Side-chain preferences of a nanobody modelled against a VRR-NUC domain-containing protein

The surface that the nanobody covers on its target, a VRR-NUC domain-containing protein, consists of an accessible beta strand flanked by two helices and neighbouring loops. The strand offers backbone hydrogen bonds and aliphatic side chains, while the helices and loops surround it with charged and polar groups.

Target sequence: MREKDIEEYLRKRAKEAGGKAYKFESPGNDGVPDRLVIFPGNNIYFVELKAPGKKPRPLQLKQMRDISSFGCEVLVIDSKDGVNEFIQEARGANG

Starting nanobody sequence: QWQLVESGGGLVQAGGSLRLSCTASGRTFSLAVFGWYRQTAGNEREWVAYISRRGFTEYADSVKGRFTISRDNAKNTVYLQMNSLKPEDTAVYYCAADLIYFPGTRDPDYYDSWGQGTPVTVSS

The two are predicted to dock like this:
Amino acid sequence: MREKDIEEYLRKRAKEAGGKAYKFESPGNDGVPDRLVIFPGNNIYFVELKAPGKKPRPLQLKQMRDISSFGCEVLVIDSKDGVNEFIQEARGANG
Amino acid sequence: QWQLVESGGGLVQAGGSLRLSCTASGRTFSLAVFGWYRQTAGNEREWVAYISRRGFTEYADSVKGRFTISRDNAKNTVYLQMNSLKPEDTAVYYCAADLIYFPGTRDPDYYDSWGQGTPVTVSS
């Protein structure tokens, strides 16, 4: 299973759950998460996708922890099961 | 990043209950996701339970229905209520925290903050 397969699955499941996944880029800021996933009700997630068993590089972790420290939701997903768990939380959370 | 302190471990008979606590300091508590892990001698840490910032929970199959993770943001504390304990639950229990949520993967190497552990012994 490649990262591309997980990305396609994320896009499909987000749409089915009433949200949308956007590619996220910040030129000049290496290591930012790959995707911005938005659901109705100000429910916004920064998502880093990895091939199964692959971990974020230290610079990616630095950027993700910085973004999270501002109060934004940040995730790393490396499987379809991870996508399913994410979607379940996004739909079932207190708002 | 967080300083985590576990408490509540001890010796209990099979079928009994314990409540573990994990008190966090050093960073804003409400920003963290938390996990409970356990470890027996000679083995890697095994995931037990997870709780998100928003209170979403997941459990390992071996504890589902018996253990409950919860968080109290006002007390900066995460709990693990362990009911119907079995000798197989004997382990050192660790609290872990991070700013990043890792759904579907339970690899302890993802967490940057860990407690010292609290030992739990379940006698038959």

Residues are numbered sequentially along each chain, without an antibody numbering scheme. In the starting model, the binder's CDR3 loop pairs with the target strand at V74 and V76 and reaches both helices, one bearing R65 and S68, the other E85 and E89. CDR2 lies near target E73 and E89, and CDR1 touches target S69.

Every structure and every effect on binding described here comes from computation, not experiment. Each trial is compared with the template, meaning the best design up to that point, which is initially the starting nanobody.

Trial 1 substitutes R to Y at position 53, in CDR2. When it is modelled, the complex is greatly destabilized. The arginine forms a salt bridge with target E73 and hydrogen bonds to the backbone of target S68, G71 and C72, as well as to the S68 side chain. The tyrosine variant cannot be placed reliably on the target, so its contacts are unknown. A neutral ring with one hydroxyl is presumably a poor replacement for a charged group that donates hydrogen bonds in several directions. R53 is retained.

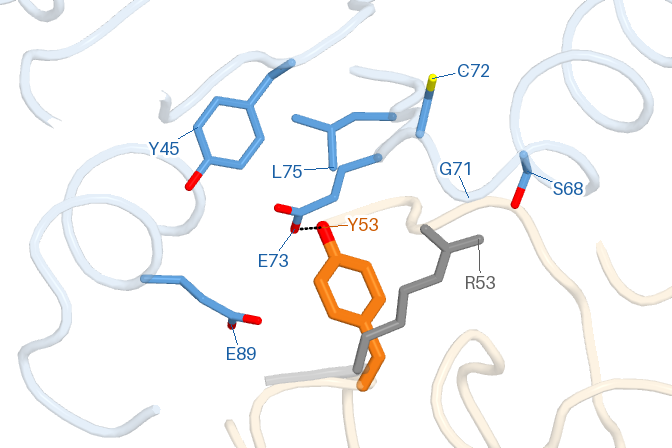
R to Y at position 53, with the old side chain in gray, the new one in orange, and target residues including S68, G71, C72 and E73 in blue. In every panel, a dashed line is a polar contact in that particular model; the description keeps to bonds found in a majority of the models.

In trial 2, introducing E to D at position 58, also in CDR2, is predicted to leave binding essentially intact. The glutamate rests against target E85, and the shorter aspartate still holds a negative charge near that acidic residue. Both versions bring like charges together, which may be why neither has an advantage. The template is unchanged.

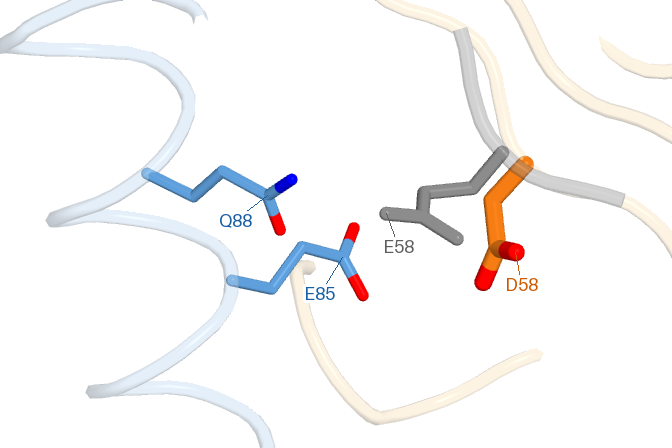
E to D at position 58, beside target E85 and Q88.

Trial 3 combines F to L at position 34, in CDR1, with E to L at position 58. With both in place, predicted binding is stronger than for the template. Position 34 has no persistent contact with the target in either form. L58 lies against target E85 as the glutamate did, but carries no charge, and binder R54 settles against target E73. Relief of repulsion is a plausible reason, consistent with the lack of benefit from aspartate, although the contributions of the two substitutions cannot be separated. Both enter the template.

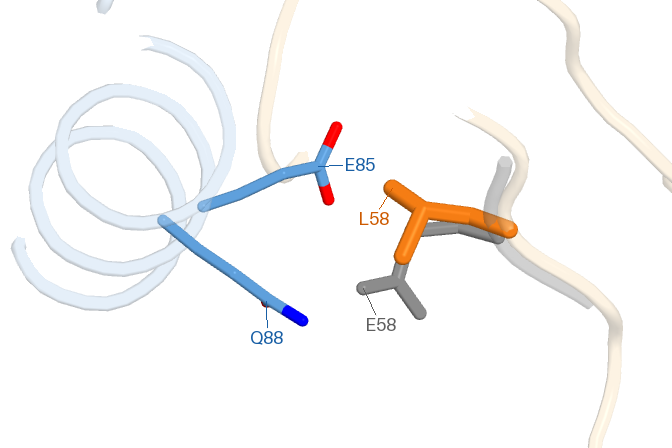
E to L at position 58, beside target E85 and Q88.

Trial 4 makes two CDR3 substitutions, Y to P at position 101 and G to E at position 104. The computed result is that binding deteriorates sharply. In the template, the Y101 backbone pairs with target V74 and V76, and the G104 backbone hydrogen bonds to target E85. No trustworthy arrangement emerges for the variant. Proline lacks the amide hydrogen used in strand pairing, and glutamate would bring another negative charge toward E85, so either could be responsible. Neither is kept.

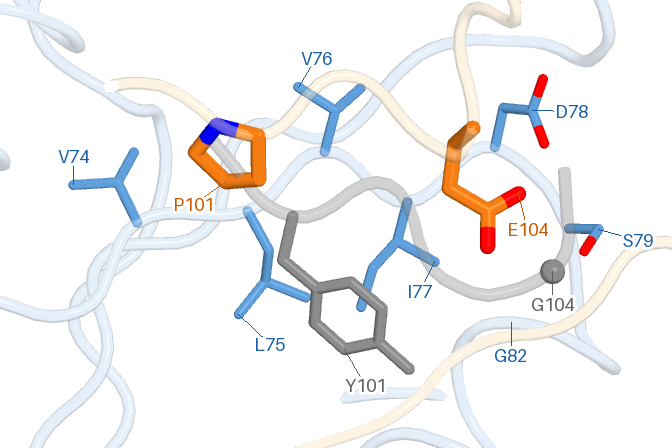
Y to P at position 101 and G to E at position 104, with target V74 through S79 and G82.

Trial 5 pairs Y to G at position 50, in CDR2, with L to F at position 99, in CDR3. The predicted verdict is strongly destabilizing. Y50 only grazes target E89, and glycine makes no lasting contact. F99 preserves the leucine's contacts with target R65 and S68 and also reaches S69, while binder Y101 no longer rests against target E85. Removing the tyrosine may deprive the binder's loops of support, or the phenyl ring may fit the helix poorly; this trial does not distinguish the two. The pair is discarded.

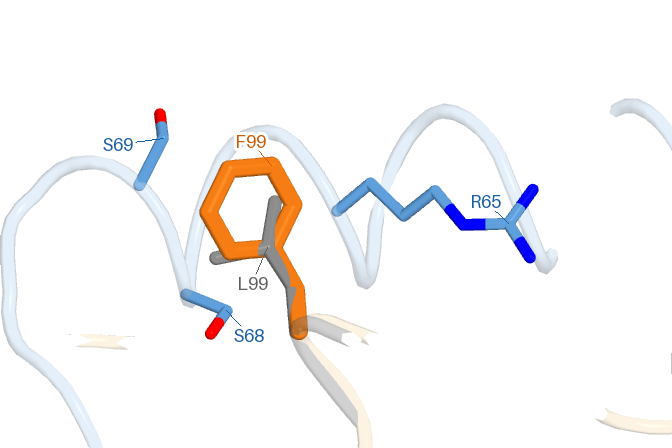
L to F at position 99, with target R65, S68 and S69.

When R to L at position 106, in CDR3, is modelled in trial 6, the complex is severely destabilized. The arginine forms a salt bridge with target E85, whereas leucine finds no stable partner on the target. Binder Y101 and P103 also lose their packing against E85, which suggests that the arginine helps hold the surrounding loop against this helix. R106 stays.

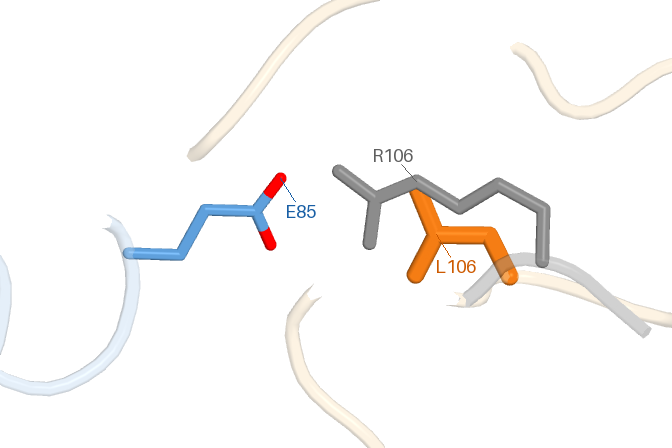
R to L at position 106, with target E85.

In trial 7, introducing G to A at position 104 is expected to leave binding much as it is. The backbone hydrogen bond to target E85 survives, and the added methyl group touches target D81. There appears to be room for a small side chain, but a methyl beside an acidic residue probably offers little. The template keeps glycine.

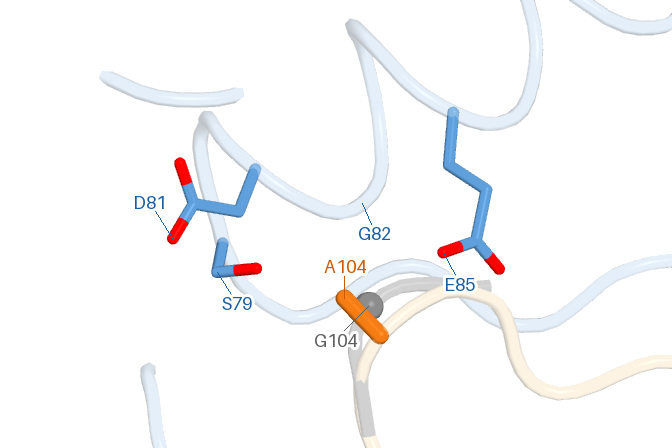
G to A at position 104, among target S79, D81, G82 and E85.

With Y to S at position 101 in place in trial 8, modelled binding is stronger than for the template. Serine maintains the backbone pairing with target V74 and V76 and the contact with L75, but gives up the tyrosine's packing and hydrogen bond with target E85. Binder R54 also loses its packing against target E73. These losses do not themselves explain the gain. One inference is that position 101 works chiefly through its backbone, and that a small side chain lets the strands pair more comfortably. S101 is carried forward.

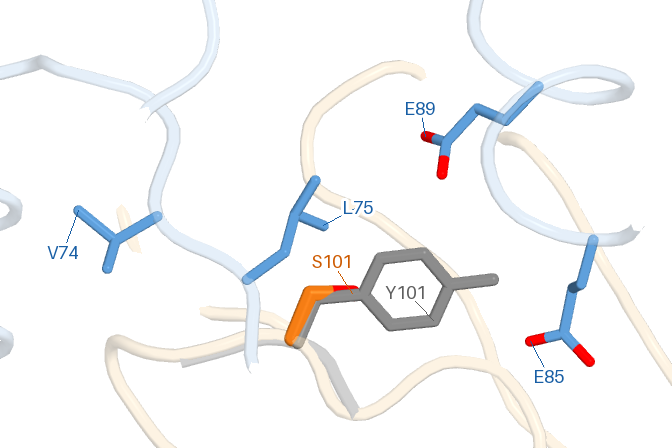
Y to S at position 101, with target V74, L75, E85 and E89.

For trial 9, D to Q at position 98 in CDR3, the prediction is that binding improves. The aspartate forms a salt bridge with target R65, while glutamine has no sustained target contact. Elsewhere, binder F102 gains contact with target P56, and binder D112 ceases to lie against R65. The contacts give no clear reason for the improvement. A salt bridge does not always repay the cost of removing water from its charges, and that may apply here. Q98 joins the template.

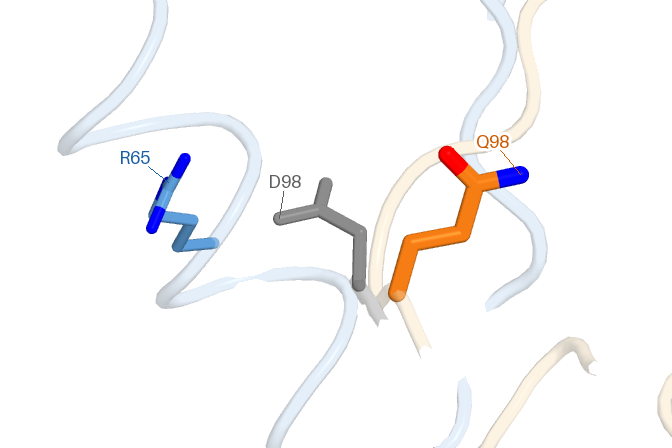
D to Q at position 98, with target R65.

Trial 10, L to Y at position 99, is computed to be strongly destabilizing. Tyrosine lies against target R65 and S68 and keeps the backbone hydrogen bond to S68, just as leucine does, so the contacts leave the loss unexplained. Together with the earlier variant containing phenylalanine, the result suggests that a rigid aromatic ring suits this helical surface less well than a branched aliphatic chain. L99 is retained.

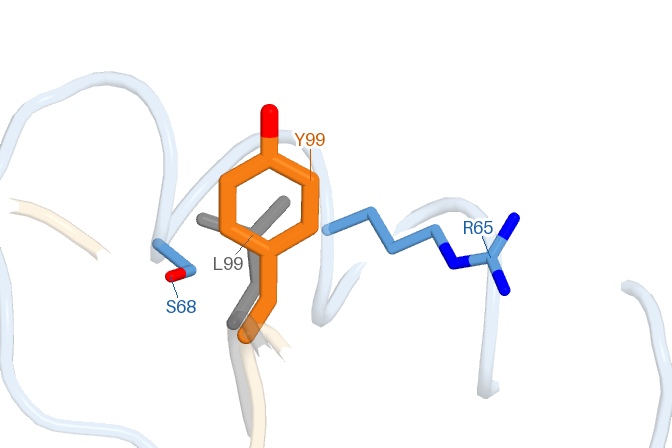
L to Y at position 99, with target R65 and S68.

Trial 11 substitutes F to M at position 102, in CDR3, and the modelled complex is destabilized. Phenylalanine spans target P56 and V76, whereas methionine reaches only V76, and the neighbouring binder P103 loses contact with target E85. The broad ring may fill this space and brace the loop better than a flexible chain can. The template keeps F102.

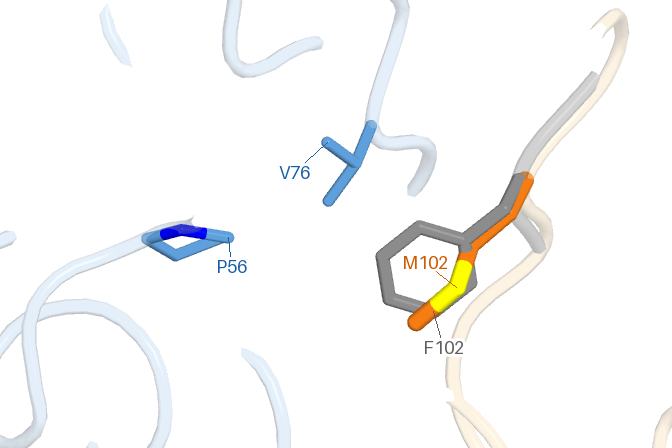
F to M at position 102, with target P56 and V76.

In trial 12, introducing R to K at position 106 is predicted to lower binding greatly. Lysine still forms the salt bridge with target E85, yet binder F102 loses target P56 and binder P103 loses E85. Since both leucine and lysine fare badly, positive charge appears to be only part of the requirement. The reach and planar hydrogen-bonding geometry of arginine may be what positions the loop. The substitution is rejected.

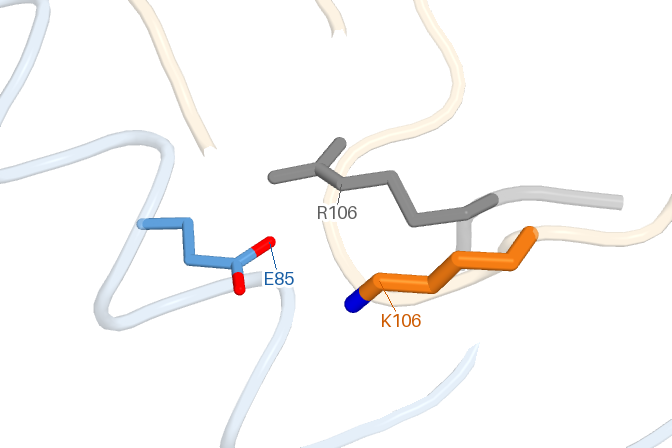
R to K at position 106, with target E85.

Trial 13 tests F to E at position 56, in CDR2. With it in place, computed binding is far weaker than for the template. The phenyl ring lies across target Q88 and E89, while glutamate touches only E89, and binder F102 again loses target P56. Even polar side chains have hydrocarbon stems on which a ring can rest. The substitution probably sacrifices that packing while adding negative charge beside an acidic helix. F56 stays.

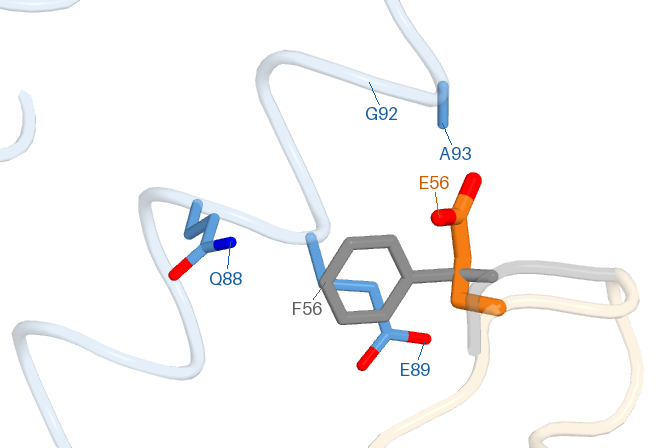
F to E at position 56, with target Q88, E89, G92 and A93.

For trial 14, Y to N at position 110 in CDR3, the modelled outcome is that binding improves. Tyrosine leans against target K55, whereas asparagine forms a hydrogen bond with it. Binder P103 gains contact with target F86, and binder F102 loses P56, so that last contact is apparently dispensable. A compact polar partner may suit the lysine better than a ring, although the adjustment around P103 could also contribute. N110 is carried forward.

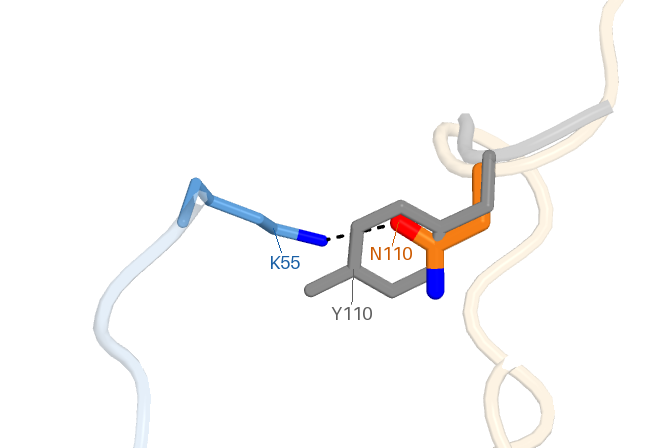
Y to N at position 110, with target K55.

Trial 15, P to M at position 103 in CDR3, is predicted to be neutral for binding. Methionine occupies the same patch as proline, formed by target L75, I77, G82, E85 and F86, and its backbone adds a hydrogen bond to that of target V76. Binder R53, S101 and F102 gain packing against target S68, L75 and P56, respectively. These additions bring no net benefit, perhaps because they are offset by the loss of proline's rigidity. P103 remains in the template.

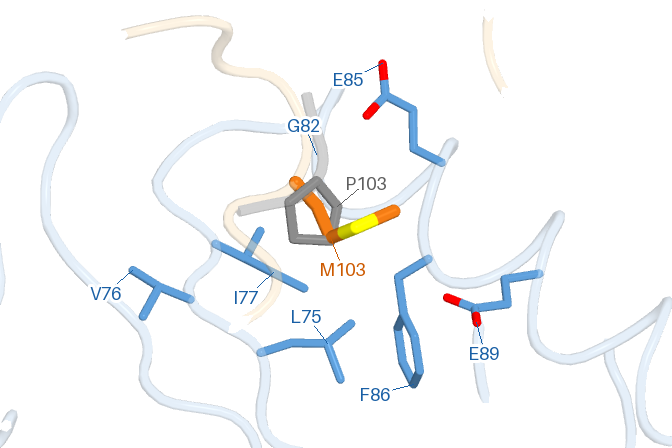
P to M at position 103, with target residues including L75, V76, I77, E85 and F86.

Trial 16 repeats G to A at position 104, now on the updated template. When it is modelled, the stability of the complex is essentially unaffected. Alanine again touches target D81 and preserves the backbone hydrogen bond to E85. Binder S101 gains contact with target L75, while binder P103 loses target F86. The agreement between two backgrounds suggests that alanine is tolerated without being useful, and glycine is kept.

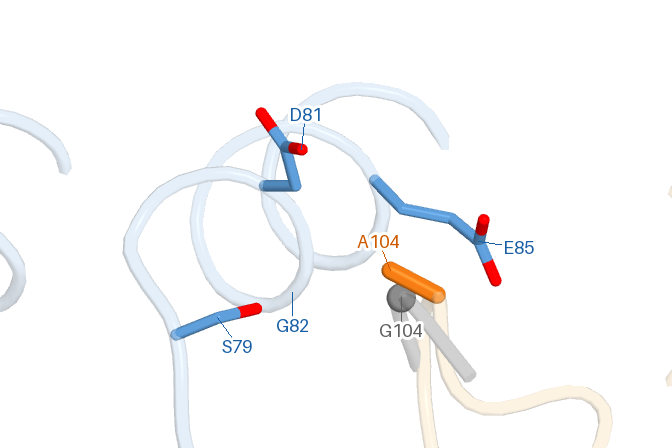
G to A at position 104, with target S79, D81, G82 and E85.

In trial 17, introducing L to P at position 99 is expected to lower binding. The backbone hydrogen bond to target S68 persists, but the packing against target R65 and S68 disappears. Proline seems too short to cover the helix, and it may also constrain the loop. Taken with the aromatic variants, this points to a fairly narrow preference for the size and shape of leucine, which stays.

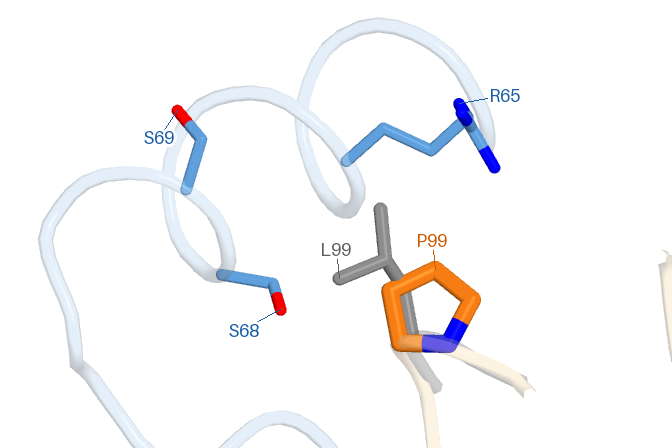
L to P at position 99, with target R65, S68 and S69.

Trial 18 combines L to H at position 31, in CDR1, with R to G at position 106. With both in place, predicted binding is far weaker than for the template. Histidine exchanges the leucine's packing against target S69 for a hydrogen bond to its backbone and a contact with target G71. Binder R53 gains packing against G71 and E73, along with a salt bridge to the latter. Glycine, however, abandons the salt bridge to target E85, and binder P103 loses target E85 and F86. The other substitutions at position 106 make loss of arginine the likely cause, but the effect of histidine alone is unknown. Neither substitution is adopted.

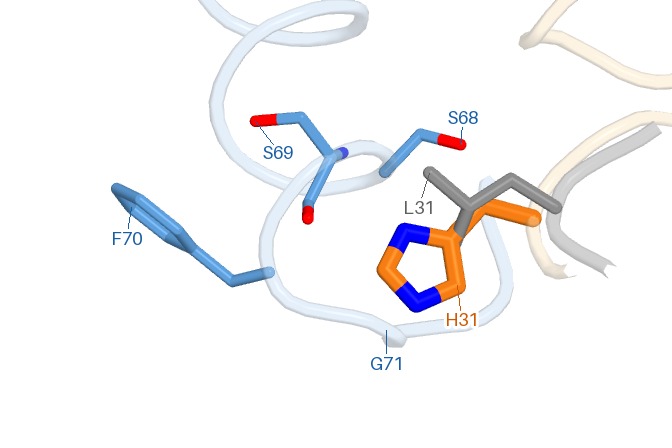
L to H at position 31, with target S68, S69, F70 and G71.

The best design overall is the template established in trial 14. It carries F to L at position 34, E to L at position 58, D to Q at position 98, Y to S at position 101 and Y to N at position 110. Its interface is modelled with confidence, and its predicted binding is far better than that of the starting nanobody.

Final nanobody sequence: QWQLVESGGGLVQAGGSLRLSCTASGRTFSLAVLGWYRQTAGNEREWVAYISRRGFTLYADSVKGRFTISRDNAKNTVYLQMNSLKPEDTAVYYCAAQLISFPGTRDPDNYDSWGQGTPVTVSS

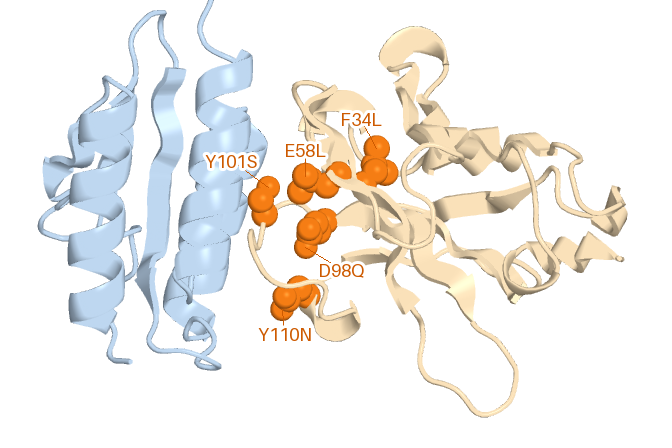
The whole final complex, with the target in pale blue, the binder in pale orange and the side chains that differ from the start as orange spheres.

Against this target, the predictions favor a CDR3 that pairs backbone to backbone with target V74 and V76, with a small serine at binder position 101 preferred to tyrosine. Around that pairing they favor hydrophobic side chains of particular shapes: leucine at 99 against target R65 and S68, phenylalanine at 102 against V76, and proline or methionine at 103 between the strand and the acidic helix. Glycine or alanine serves at 104. Two binder arginines appear to carry much of the polar interface, R53 at the target backbone around S68 and C72, and R106 at target E85.

Toward the edges, the predictions favor a phenyl ring at binder position 56 across target Q88 and E89, neutral glutamine over aspartate at 98, and a compact hydrogen-bonding partner for target K55 at 110. Leucines at 34 and 58 are supported only as a pair. The substitutions to avoid are tyrosine or proline at 99, methionine at 102, an acid at 56, and replacement of either arginine, even by lysine at 106. Proline at 101, glutamate at 104, glycine at 50 and phenylalanine at 99 are suspect, although each is tested only in combination. Throughout, predicted binding appears to depend more on how well a side chain's shape and chemistry suit its site than on whether it adds contacts.